# Tuning a minibinder against a Lichtheimia Nudix protein

The starting design is a 74-residue minibinder that lays its first strand alongside a strand of its target, a Nudix hydrolase domain-containing protein from the fungus Lichtheimia. Every structure and binding effect here is computed rather than measured.

The target, possibly one domain of the full protein: MLTASNPRPTGFPMAESNPPMAEKPKKKKPIRQAVGVVVGDPATGRILMLTSRKRQGALVLPRGERAEGEEADAAALRVLQEEGSIQATGVLNRLGTYIEANKRGKTIAHHWMYEIPYTRTTIITKRPPLPTSSAASQGEDEENNERTRVWVTFEQALQATMDRPMSRLALTNSSFAKHRQ

The starting binder: MNAVEEVVARFAGFLKREHPEWSDADVERYIDDAARFIIEPQDSGSNIYIVSFRGVQWAVLLDKPPDFDPIRLN

Predicted complex (target, then binder):
């Protein structure tokens, strides 16, 4: 084996491969499973958005992770309740399923997008916090306490989701789009 | 190569053809930063995949040669 000797003495025997290589790989890291919802008020034609926790002033569709073993439509209802404080009894439509891939073409996430109808009787009061150990995040739990609901026009929703194609695609497939696909 | 890998590869090639002034590193950076390859397979009998890139939707047609450009949908 000829040392190319070009290598900066590489200092360590596994200069290129970290010991397990497992650090990068993810043979045990599953593909992320995400759900998102389009909630429209048929009386006004407006779409529910939530204030972003990360970007001041940004609006996002309600979304979250699908738990292991959880059906995607059940996850959508749970996420709407947890993030939007709206309890609905079922989804209306599945607006789309999407594959997110990295630049090498490897799937990194699956997204399920649902339409859920809104009625005024579906809003619920915020539930008490989970009585888990509060030492871990007592202060942070309070600022995550509620996301502000904002009802926007369909066009405003499209603009707010330009950076999330699965959300934009779901909006265009929803009952509130002006035309069908 | 599976269909998703092929779709991404074809779209990267398309970007290089549309932007011959970009280096390969530029294309990779733009894809990493701006594009999430959100791919909607149509149905199981279709060779059409929808790719969203920077707010634009493209149809990638796998039954065409690899250098056939994606079709802009919006």
């Amino acid at each position: 084996m000829l040392t190319a000797s070009n290598p900066r003495p590489t200092g360590f025997p596994m200069a290129e491969s970290n010991p397990p290589m497992a650090e990068k790989p993810k043979k045990k890291k599953p593909i992320r499973q995400a759900v998102g919802v389009v909630v429209g008020d048929p009386a006004t034609g407006r779409i529910l958005m939530l204030t972003s926790r990360k970007r001041q002033g940004a609006l996002v569709l309600p979304r979250g992770e699908r738990a292991e073993g959880e059906e995607a439509d059940a996850a959508a209802l749970r996420v709407l309740q947890e993030e939007g404080s709206i309890q609905a009894t079922g989804v209306l439509n599945r607006l789309g399923t999407y594959i997110e891939a990295n630049k090498r073409g490897k799937t990194i996430a699956h997204h399920w997008m649902y339409e859920i109808p809104y009625t005024r009787t579906t809003i619920i009061t915020k539930r008490p916090p989970l009585p888990t150990s509060s030492a871990a995040s007592q202060g942070e739990d309070e600022e995550n306490n509620e996301r502000t609901r904002v009802w926007v026009t369909f066009e405003q929703a499209l603009q707010a989701t330009m950076d999330r194609p699965m959300s934009r695609l779901a909006l265009t497939n929803s009952s509130f789009a002006k035309h069908r696909q | 190569m599976n269909a998703v890998e092929e779709v991404v590869a074809r779209f990267a090639g398309f970007l290089k053809r549309e932007h011959p002034e970009w280096s390969d590193a530029d294309v990779e950076r733009y894809i990493d930063d701006a594009a999430r390859f959100i791919i909607e397979p149509q149905d199981s009998g279709s060779n059409i995949y929808i790719v969203s890139f920077r707010g634009v939707q493209w149809a990638v047609l796998l039954d065409k040669p690899p250098d056939f450009d994606p079709i802009r949908l919006n």

Binder F37 and I39 form backbone hydrogen bonds with target A101 and I99, while binder I38 nestles among target Y98, E100, P165 and M166. The binder's two helices meet the target loop from K103 to K106, and its S52 and Q57 rest on a target helix at P165 and L169.

Each trial mutates the working design, the best so far, and is compared with it.

## Trial 1: R36→N and N74→E

Binder R36, on the first strand, only grazes target E100, D163 and P165, and the binder's terminal N74 brushes target R168. The pair ranks far worse, with no reliable bound pose. Such faint contacts do not explain the loss.

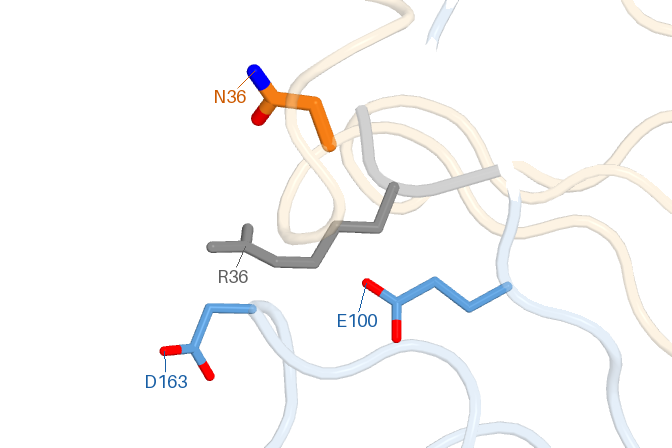
R36→N near target E100 and D163, with the old side chain gray, the new one orange and target residues blue. The close-ups each come from a single predicted structure, whose polar contacts are dashed; the text follows the consensus of the predictions, so the two can differ.

## Trial 2: D32→P

D32, in the binder's second helix, forms a salt bridge with target K103. Proline is expected to hurt badly, and the binder cannot be placed with confidence. It removes the charge and may also distort the helix.

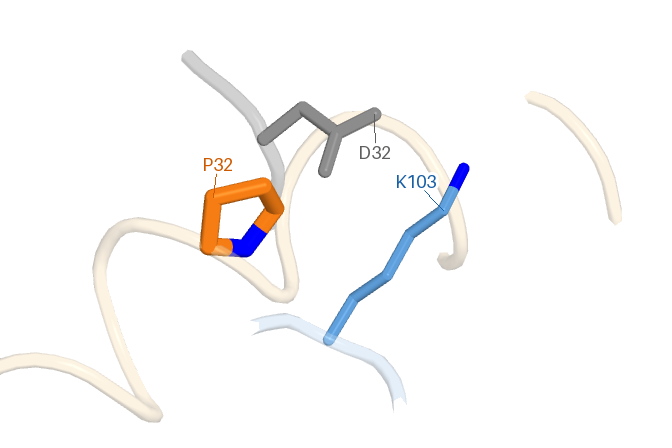
D32→P beside target K103.

## Trial 3: E5→Q and E40→H

Binder E5, in the first helix, touches target G105 and pairs with K106, while binder E40 lies against target Y98. The variant comes out behind in the prediction, its pose uncertain. Losing the salt bridge could matter, but so could altering the Y98 contact.

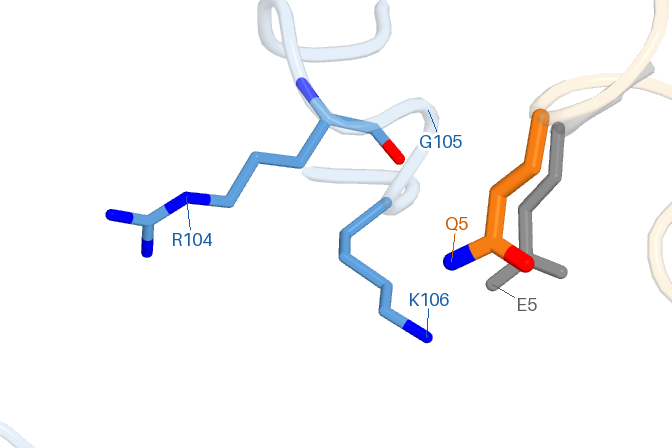
E5→Q near target R104, G105 and K106.

## Trial 4: D32→N

Asparagine keeps the approximate shape of binder D32, the partner of target K103, but is neutral. It ranks worse and yields no dependable pose. Together with the proline result, this suggests that the negative charge itself matters here.

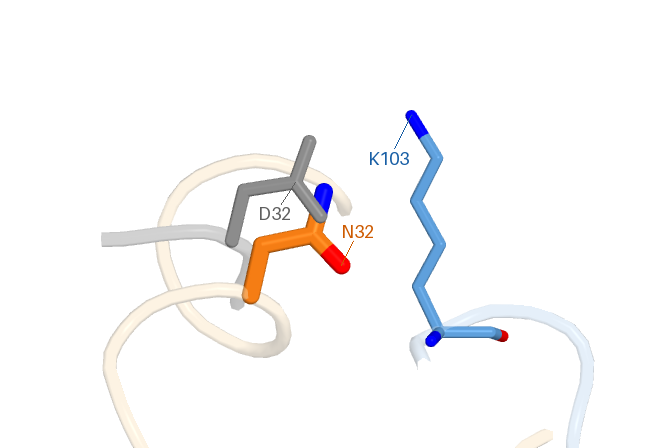
D32→N beside target K103.

## Trial 5: F37→V and S52→N

Binder F37 leans on target A101 and bonds to its backbone, and S52, on the binder's second strand, touches target P165. The calculation disfavors the pair and leaves the pose unresolved. Less nonpolar bulk at 37 or a larger polar group at 52 could be responsible.

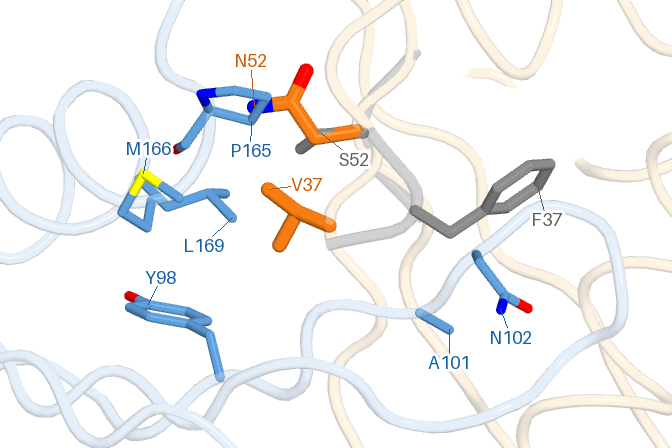
F37→V and S52→N, with target A101, N102, P165 and L169.

## Trial 6: F37→Y

Tyrosine adds a hydroxyl to the binder ring beside target A101. This is expected to reduce affinity sharply, and no convincing complex emerges. The ring's tip may lack the room, or the hydrogen-bond partner, that a hydroxyl needs.

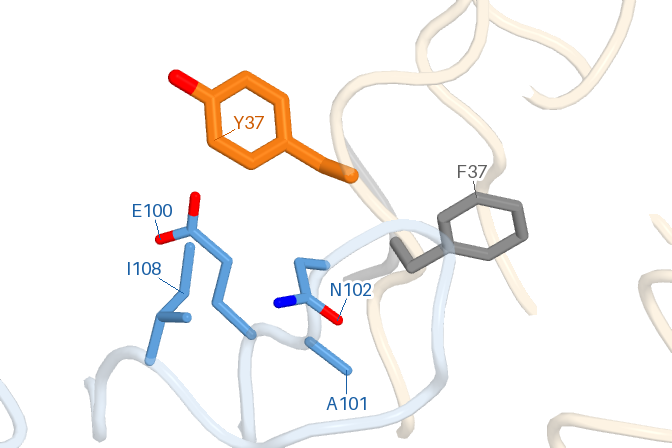
F37→Y among target E100, A101, N102 and I108.

## Trial 7: F37→D and E40→G

Both mutations fall on the binder's pairing strand, where F37 meets target A101 and E40 meets target Y98. The variant ranks far worse and has no trustworthy pose. A charge replacing a nonpolar ring, or a flexible glycine, could each unsettle that strand.

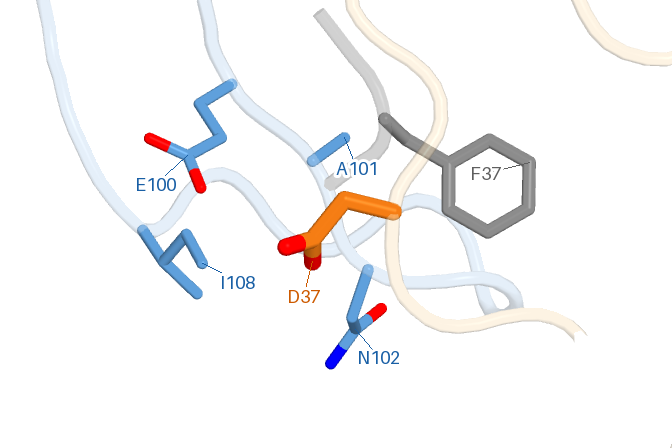
F37→D among target E100, A101, N102 and I108.

## Trial 8: R36→Q and V56→T

Binder R36 skims target E100, D163 and P165, while V56, on the binder's third strand, has no lasting target contact. The prediction is essentially unchanged, so the starting sequence remains the working design. Q36 hydrogen-bonds to E100 and touches P165, and T56 stays off the interface. Added contacts need not mean a better design.

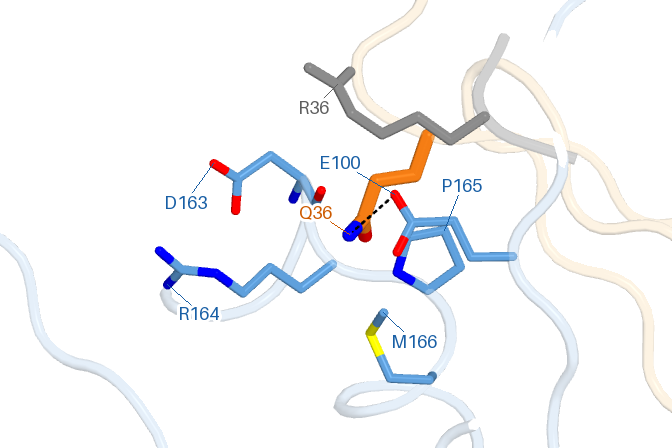
R36→Q near target E100, D163 and P165.

## Trial 9: I31→L and R36→N

I31, in the binder's second helix, rests against target K103, and binder R36 lies loosely by target E100. The pair is expected to help, and both mutations enter the working design.

L31 keeps the K103 contact, N36 hydrogen-bonds to E100 and touches target A101, and binder F37 now reaches target N102. Since N36 also appeared in the unfavorable first trial, its effect may depend on the accompanying mutation.

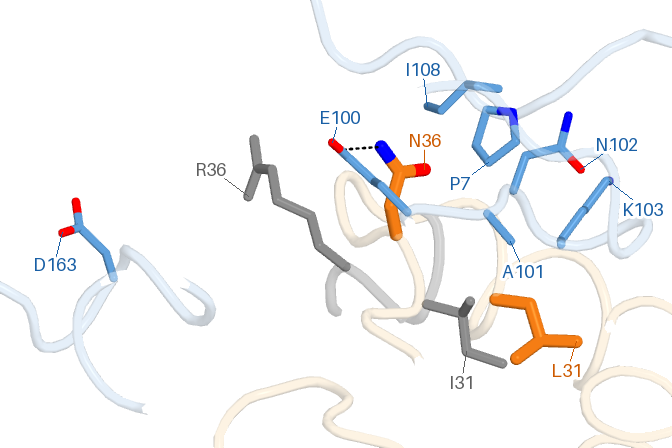
R36→N and I31→L, with target E100, A101, N102 and K103.

## Trial 10: L31→I

Binder L31, against target K103, reverts to isoleucine while N36 stays. The variant falls far behind in the prediction and loses its well-defined pose. This isolates leucine as important, at least alongside N36. It branches farther from the backbone than isoleucine, which may suit the helix and its packing better.

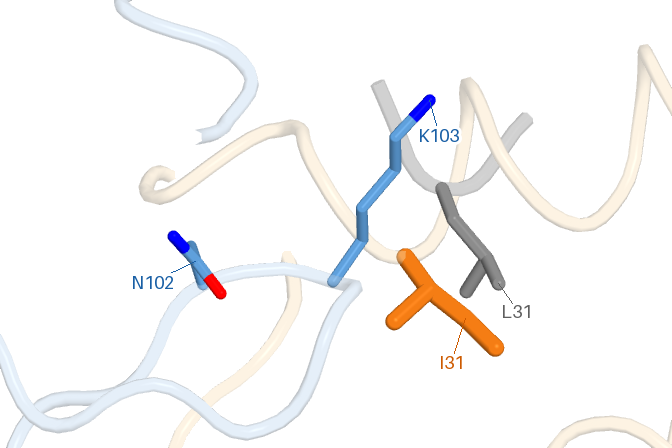
L31→I beside target N102 and K103.

## Trial 11: E5→R and L31→F

Binder E5 and L31 contact the target loop at G105 and K103, respectively. The calculation strongly disfavors the pair and finds no reliable placement. Arginine may be repelled by this positively charged loop, or phenylalanine may be too bulky; the trial cannot separate the two.

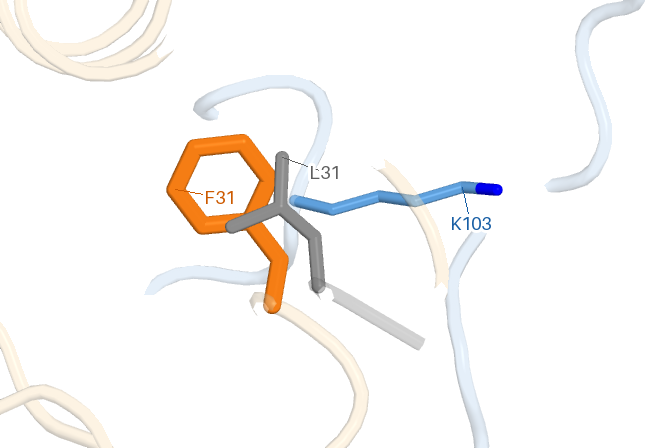
L31→F beside target K103.

## Trial 12: F37→V

Valine now appears alone, replacing a binder ring that touches target N102 and K103 beside the backbone bond to A101. It ranks far worse, with the pose in doubt. Valine generally suits strands and can make the same backbone bond, so the likely problem is too little nonpolar bulk.

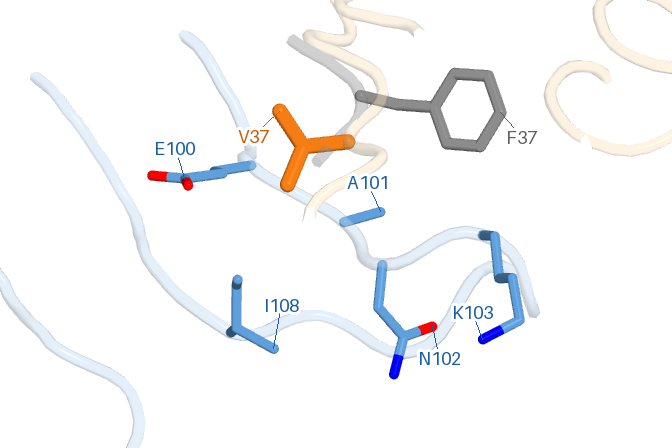
F37→V near target A101, N102 and K103.

## Trial 13: N36→S and S52→A

Binder N36 hydrogen-bonds to target E100 and touches A101, while binder S52 just reaches target L169. Together the mutations are expected to enhance affinity, and both are kept.

S36 preserves the E100 hydrogen bond, and A52 settles against target P165. A methyl group plausibly suits proline's nonpolar ring better than a hydroxyl does, though neither mutation can be credited alone.

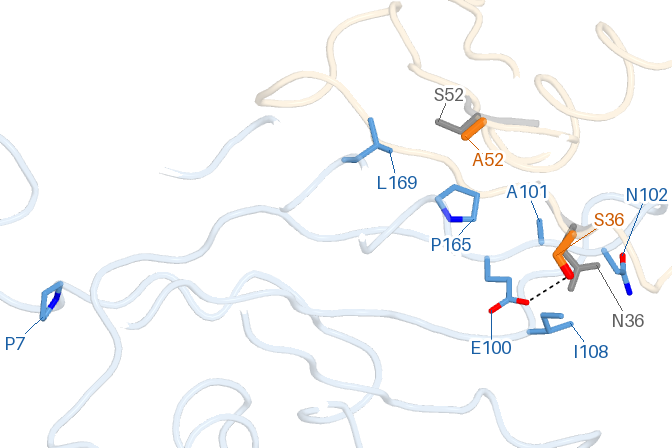
N36→S and S52→A, with target E100, A101, P165 and L169.

## Trial 14: E28→L and E40→D

E28, in the binder's second helix, forms a salt bridge with target K103 in the working design, and binder E40 lies on target Y98. The pair is expected to hurt severely, and no clear pose results. Leucine cannot pair with the lysine's charge, and the shorter aspartate may cover Y98 less well. Either could explain the drop.

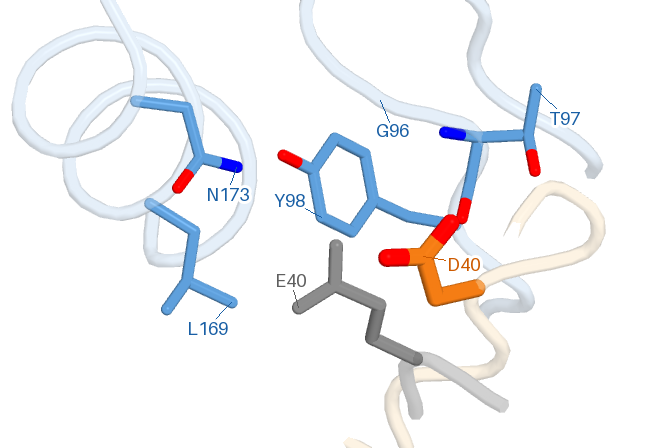
E40→D near target T97, Y98, L169 and N173.

## Trial 15: E28→D and F37→I

Binder E28 pairs with target K103, while binder F37 touches target N102 and bonds to the A101 backbone. The variant comes out ahead in the prediction and becomes the working design.

D28 rests against K103 without the salt bridge, and I37 keeps the backbone bond. Elsewhere, binder E5 regains its salt bridge with target K106, and binder A52 reaches target L169. Isoleucine may combine a liking for strands with bulk that valine lacks, but its effect cannot be separated from that of D28.

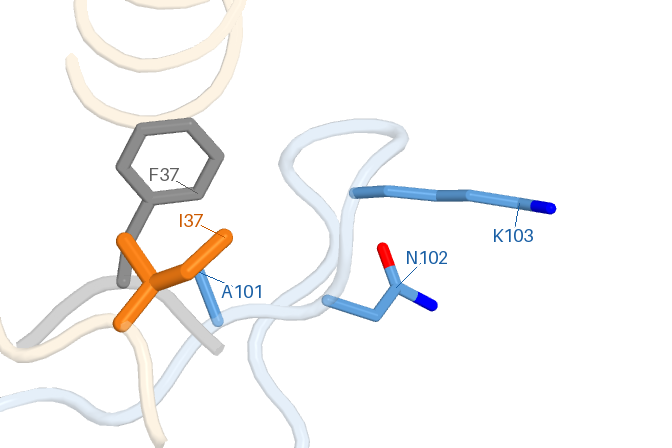
F37→I beside target A101, N102 and K103.

## Trial 16: V4→W and I37→Y

V4, in the binder's first helix, sits against target I99, and binder I37 pairs with the backbone of target A101. The combination ranks far worse and cannot be placed reliably. Tyrosine at 37 was already disfavored alone, making it a likely cause, though tryptophan could also crowd I99.

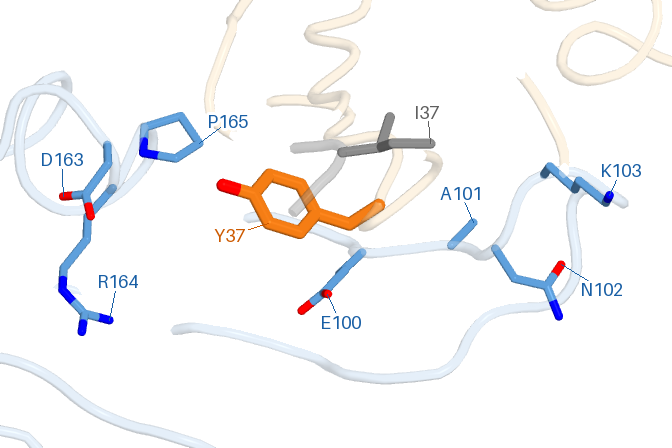
I37→Y near target E100, A101, N102 and K103.

## Trial 17: S36→R

Binder S36, hydrogen-bonded to target E100, returns to the original arginine. The calculation favors the mutation, and it is kept.

R36 now forms a salt bridge with E100 and lies against target P165, which apparently outweighs the nearby positive charge of target R32. The first helix's contacts shift too: binder N2 hydrogen-bonds to the backbone of target R104, V4 trades target I99 for G105, and E5 packs against target R104 instead of G105 and K106. Arginine hardly engaged the target at the start, so the intervening mutations may have positioned it better.

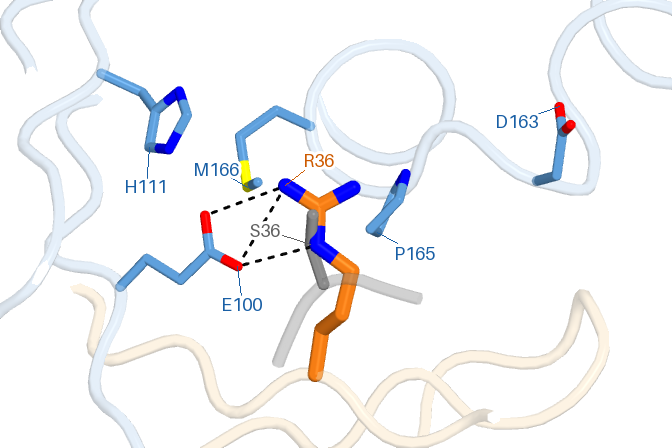
S36→R near target E100, H111, D163 and P165.

## What this target wants from a binder

The best design overall is the one from trial 17: MNAVEEVVARFAGFLKREHPEWSDADVDRYLDDAARIIIEPQDSGSNIYIVAFRGVQWAVLLDKPPDFDPIRLN

It carries E28→D, I31→L, F37→I and S52→A, ranks far better than the start, and has a confidently predicted interface.

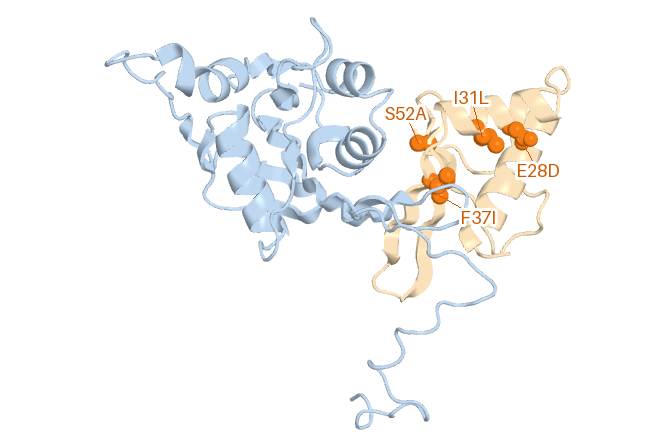
The final complex, with the target pale blue, the binder pale orange and side chains that differ from the start as orange spheres.

The predictions favor a binder strand whose positions 37 and 39 pair with the backbone of target A101 and I99. Position 37 does best with a sizable nonpolar side chain, isoleucine or phenylalanine. Binder I38, I50 and A52 together cover the target's nonpolar patch of Y98, P165, M166 and L169, although I38 and I50 were never varied.

Around that core, the predictions favor complementary charges: aspartate at binder 32 for target K103 and, in the final setting, arginine at 36 for target E100. Leucine is the preferred residue at 31, and every working design keeps acids at 5, 28 and 40.

The clearest things to avoid are valine or tyrosine at 37 and proline or asparagine at 32. Aspartate at 37, aromatics at 4 or 31, leucine at 28, asparagine at 52 and replacements for E5 or E40 are also disfavored, but they were tried only in pairs, so their individual costs remain uncertain.